# Side-chain edits in a minibinder against an Hpt domain-containing protein

The binder covers a mostly helical surface on an Hpt domain-containing protein from unclassified Butyrivibrio, where nonpolar patches lie among charged side chains. Two helices of the 73-residue minibinder supply nearly all the contacts.

Target sequence: MDSKKIVALREWGADTESAIKRMVGDEKFYLDLVDSFLSNNDWRDLCLKIEKKQYKDAFVISHRIKGSCADLSLTPLFTAMCELTDDLRNDEIRPTLETNLKIAGKLRDRLIETLN

Starting binder: MSREERRELDEALARFERYVEHGREEMVEFFAREFFGDSGLSPEEQRRSGERLFEEQSAHLAELLEESFARRR

Co-folded model of the target and the binder:
Amino acid sequence: MDSKKIVALREWGADTESAIKRMVGDEKFYLDLVDSFLSNNDWRDLCLKIEKKQYKDAFVISHRIKGSCADLSLTPLFTAMCELTDDLRNDEIRPTLETNLKIAGKLRDRLIETLN
Amino acid sequence: MSREERRELDEALARFERYVEHGREEMVEFFAREFFGDSGLSPEEQRRSGERLFEEQSAHLAELLEESFARRR
């Protein structure tokens, strides 16, 4: 059992109790899913789509990352992804886009550092 | 992928299916509220959209799990 990583996630702000309960108490499975989420290419792809101003594609990816955060109860990043997804909604790009991307990125970076 | 690695992936996917079954009601309600609550949709339409999103998102997480196993091994 990786209880140190569960404590670190909770201190970062994740609702680990809720997520693990949904996973029938399986802490290792929860950690494996979090690792899978953090190691995939979605975040990199999101940043590239925004850089290339491909905002419809960026919205789809942002919405998907938001959903993954919901499943894993990564509450601070979920909240940041809500704002970022709204910035991209309906190709009506909000002026807060760059700021919210940086906020989400910093939260994600801190999460990765917490689990190293 | 070795036979042992494939068996481990199959076991992980079975555990993921249990998450989907156990968490469906709660997560569908969460998705309906958080993704569609301000959409102008009726409550019934919000729930249906939440169900569709939960299913799509679950399929995506299963893909992430598969990709992670492929990269570990």

Every structure and binding outcome here is a prediction from a modeled interface, not a measurement. Each variant is made from and compared with the parent sequence, the best design so far.

## Q57->E

What happens when Q57, in the binder's second helix, becomes glutamate?

Predicted affinity decreases sharply. Q57 hydrogen-bonds to the backbone of target R64 and rests against R64 and G67, whereas the variant has no reliable placement. Glutamate probably fails because it cannot donate that hydrogen bond.

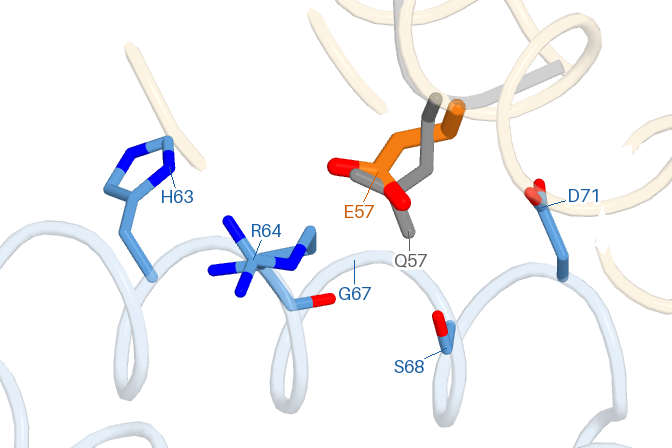
Q57->E near target H63, R64, G67 and D71, with the old side chain gray, the new one orange and target residues blue. Only one of the repeated predictions is pictured each time, with dashes for its possible hydrogen bonds; the discussion ignores those that don't recur across predictions.

## R15->F

How does phenylalanine fare in place of first-helix R15?

It brings a large decrease in predicted affinity. R15 forms a salt bridge with target D26 and lies against F29; with phenylalanine, no convincing complex emerges. Either the lost charge or the rigid ring's bulk could be responsible.

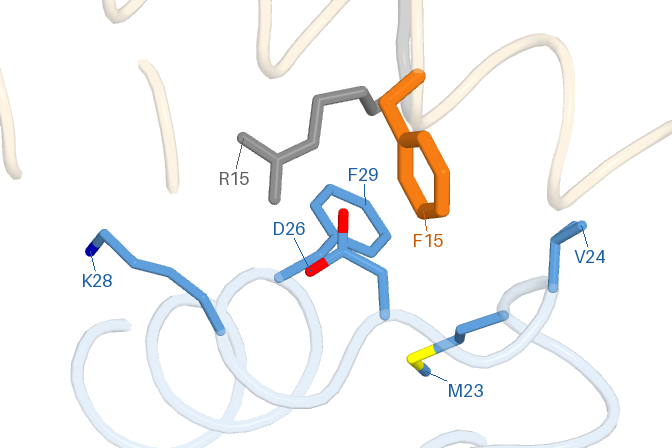
R15->F beside target D26 and F29.

## F31->Q

Can glutamine stand in for F31 in the first helix?

Predicted affinity falls steeply. The ring covers target G67 and A70, and without it the binder's position is uncertain. These small residues likely offer a flat, nonpolar surface that suits an amide poorly.

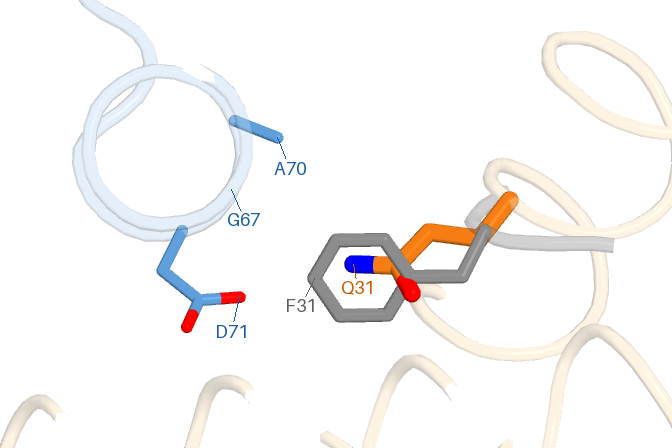
F31->Q facing target G67, A70 and D71.

## F30->W

What follows from enlarging first-helix F30 to tryptophan?

A large decrease in predicted affinity follows. F30 sits against target A70 and F78, but the variant cannot be docked with confidence. The larger ring may not fit that space.

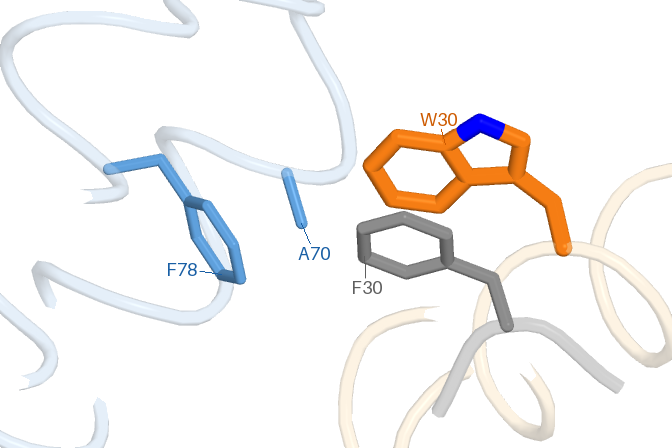
F30->W with target A70 and F78.

## R72->K

Does it matter if R72, in the binder's terminal loop, becomes lysine?

Predicted affinity is about the same, and the parent sequence stays. Arginine's salt bridge to target D32 disappears, and lysine finds no lasting partner. This peripheral charge pair seems to contribute little.

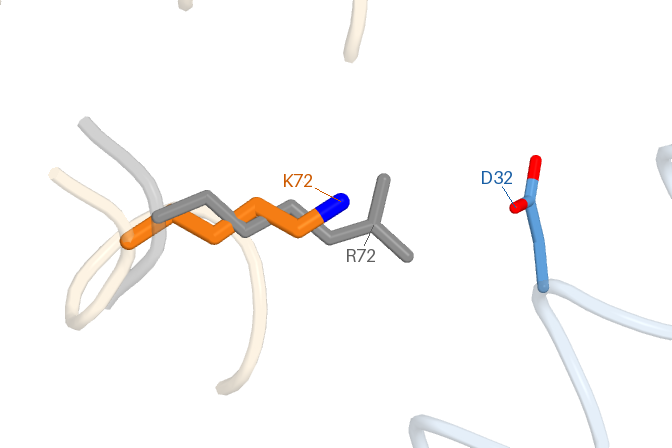
R72->K near target D32.

## Y19->N

What does asparagine do in place of first-helix Y19?

It greatly decreases predicted affinity. Tyrosine leans on target R22 and M23 and hydrogen-bonds to D71, while the variant yields no dependable binding geometry. Asparagine is probably too short to span those partners.

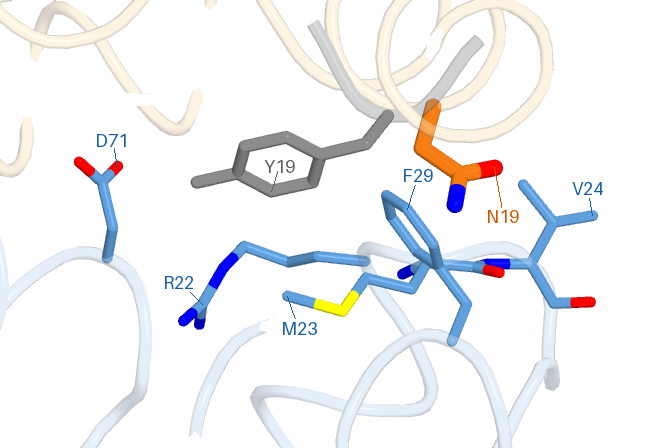
Y19->N, laid onto the parent's pose, near target R22, M23 and D71.

## G23->Q

Suppose G23, in the binder's first helix, becomes glutamine: what changes?

Predicted affinity drops far below that of the parent sequence. Glycine only grazes target R22, yet the variant has no settled pose. The missing side chain may be what lets the helix approach closely.

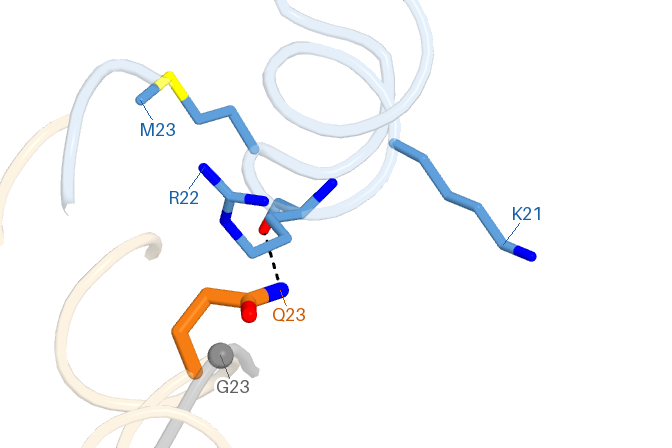
G23->Q beside target K21, R22 and M23.

## Q57->K

How does lysine compare with glutamine at binder position 57?

The decrease in predicted affinity is large. No trustworthy arrangement replaces glutamine's contacts with target R64 and G67. Since both charges fare badly, the site appears to prefer a neutral amide sized to reach the target backbone.

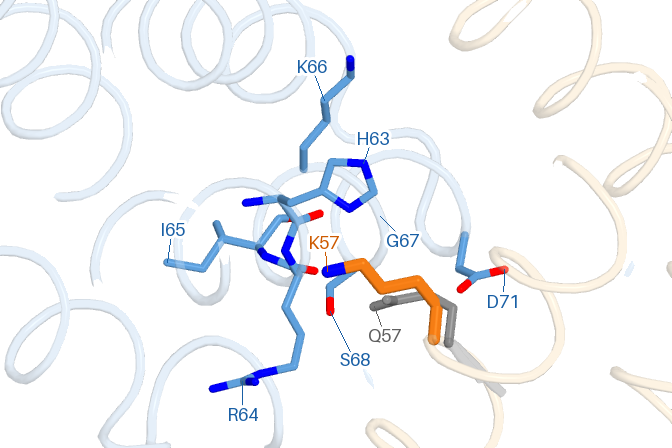
Q57->K, superimposed on the parent's pose, near target R64 and G67.

## F31->W

What if binder F31 stays aromatic, as tryptophan?

Predicted affinity again decreases greatly. Phenylalanine's fit over target G67 and A70 gives way to an unresolved interface. Together with F31->Q, this suggests that both size and nonpolar character matter.

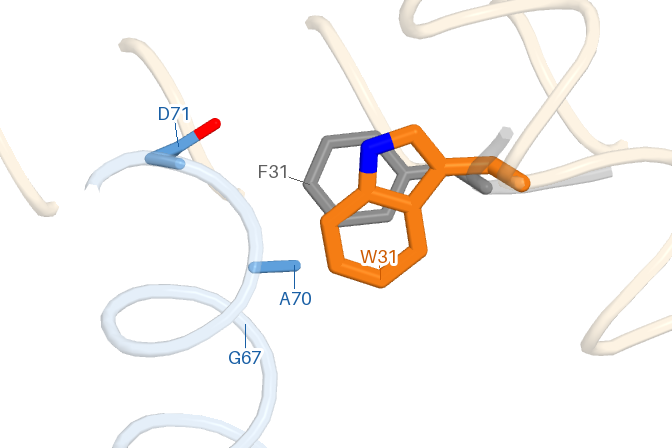
F31->W opposite target G67, A70 and D71.

## Y19->E

How does glutamate serve at binder position 19?

Predicted affinity suffers a large decrease. Glutamate might in principle pair with target R22, but no credible complex forms in the model. Both replacements remove the ring lying against R22 and M23, and this one may also repel target D71.

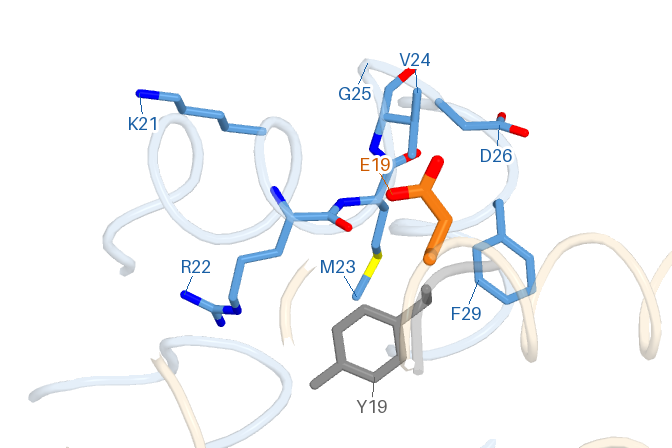
Y19->E, overlaid on the parent's pose, near target R22, M23 and D26.

## F36->Y

What comes of adding a hydroxyl to first-helix F36?

Predicted affinity increases, and F36->Y enters the parent sequence. Neither ring makes a persistent contact with the target, so the contacts do not explain the gain.

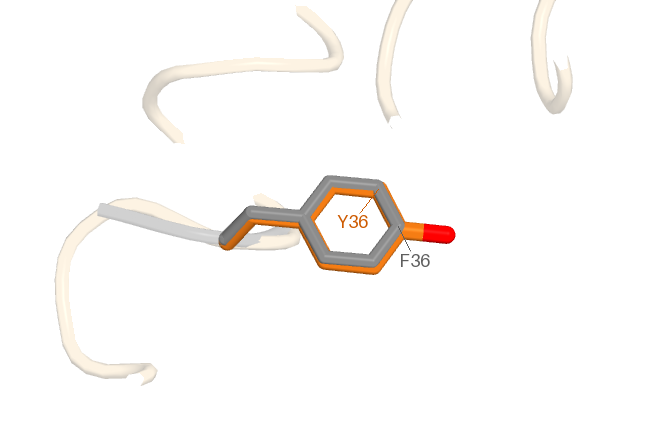
F36->Y, with no target residue close enough to draw.

## S68->A

How does alanine compare with S68 in the binder's second helix?

Predicted affinity holds about level, so serine stays. Either residue just brushes target S36. Elsewhere, binder Y19 trades its contact with target R22 and hydrogen bond to D71 for contacts with V24 and D26, including a hydrogen bond to the latter. The exchange may roughly balance.

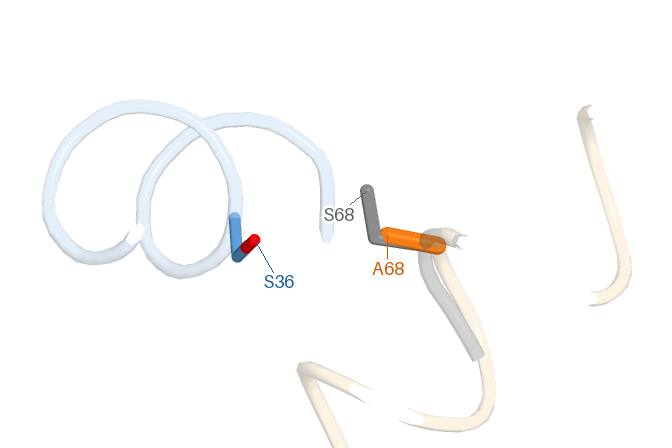
Binder edit S68->A next to target S36.

## R15->G

What happens when binder R15 is cut back to glycine?

The edit increases predicted affinity and is carried forward. G15 scarcely reaches target F29, but binder R18 takes over the salt bridge to D26. Binder Y19 and L65 gain contacts with target F29 and D32, respectively, while binder F16 loses target L33 and binder H22 loses target R22.

Arginine is therefore dispensable here. Glycine may give its neighbors room to settle, which would point to bulk as the trouble with R15->F.

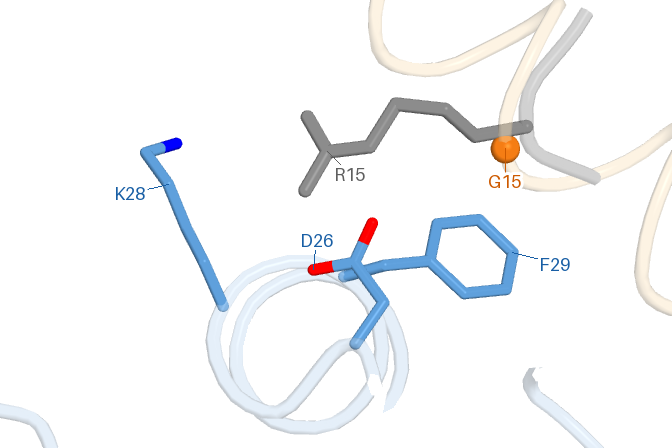
R15->G near target D26, K28 and F29.

## S39->D

Does aspartate at the binder's loop residue S39 make a difference?

Predicted affinity is essentially unchanged, and the edit is dropped. Neither side chain steadily engages the target, so the added charge probably faces solvent.

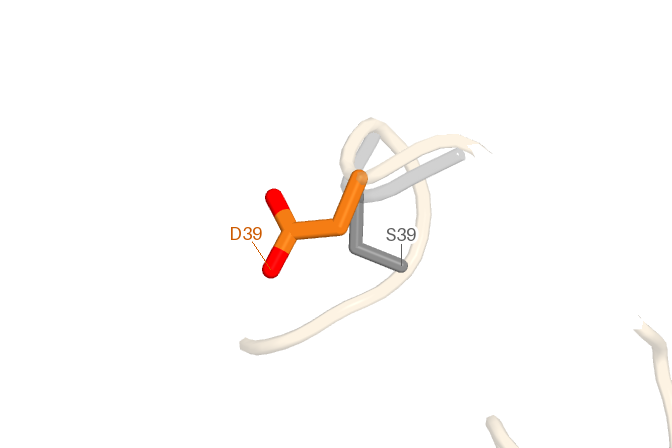
Binder edit S39->D, with no target residue within drawing range.

## F16->L

What does leucine do in place of first-helix F16?

Predicted affinity increases, and the parent sequence takes on L16. Like phenylalanine, leucine touches target F29. Binder L61 and L64 now reach target L33 and F37, respectively, while packing is lost between binder Y19, Q57 and L65 and their respective partners F29, R64 and D32. The smaller side chain may let the second helix sit better on nonpolar surface.

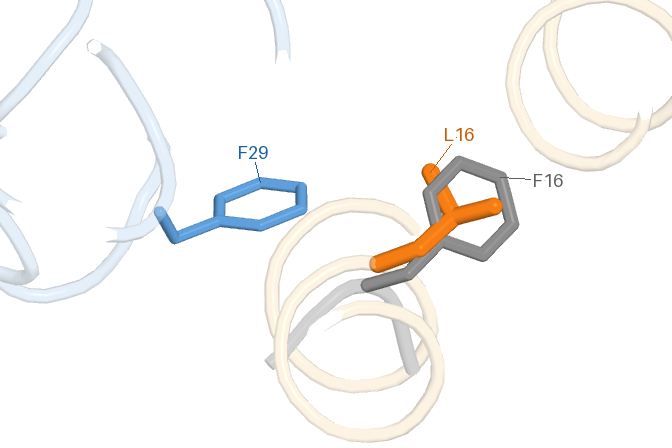
F16->L against target F29.

## R72->L

What is the effect of leucine at binder position 72?

There is no appreciable change in predicted affinity, and arginine stays. In this parent sequence R72 pairs with target D32 and D35, whereas leucine holds no stable contact. As with lysine, losing such salt bridges appears to cost little.

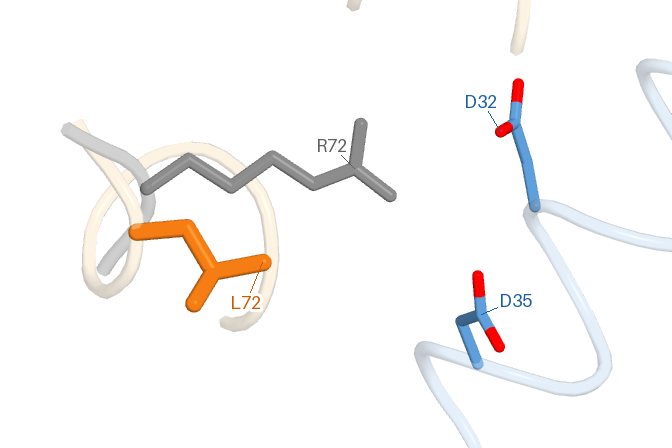
R72->L near target D32 and D35.

## The design and its target

The best design overall carries F36->Y, R15->G and F16->L. Its modeled interface is confident, and its predicted affinity is far above that of the start.

Final binder: MSREERRELDEALAGLERYVEHGREEMVEFFAREFYGDSGLSPEEQRRSGERLFEEQSAHLAELLEESFARRR

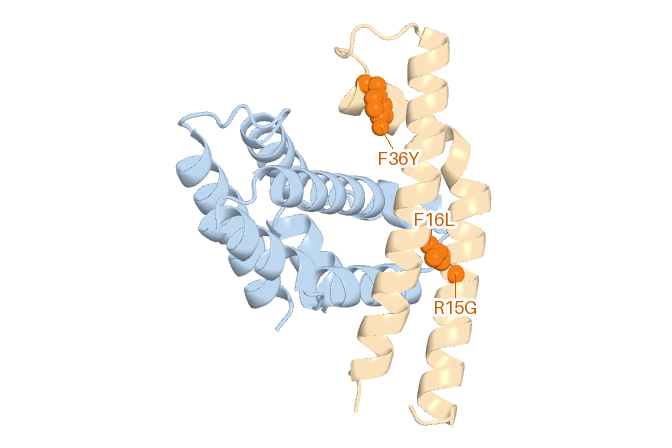
The whole final complex, with the target pale blue, the binder pale orange and side chains differing from the start as orange spheres.

The predictions favor phenylalanine at binder positions 30 and 31, over the target patch around G67, A70 and F78. They also favor tyrosine at 19 against target R22 and M23, and neutral glutamine at 57 to reach the backbone of target R64. Binder F35, E26 and the second-helix leucines add contacts, though no variant tests them.

Near target F29, glycine at binder position 15 and leucine at 16 are preferred, and glycine at 23 suits the close approach to target R22. Tyrosine is favored at binder position 36 for reasons the contacts leave open, while positions 39, 68 and 72 tolerate the edits tried. The predictions argue against tryptophan at 30 or 31, phenylalanine at 15, glutamine at 23, a charge at 57, and trading the rings at 19 or 31 for smaller polar side chains.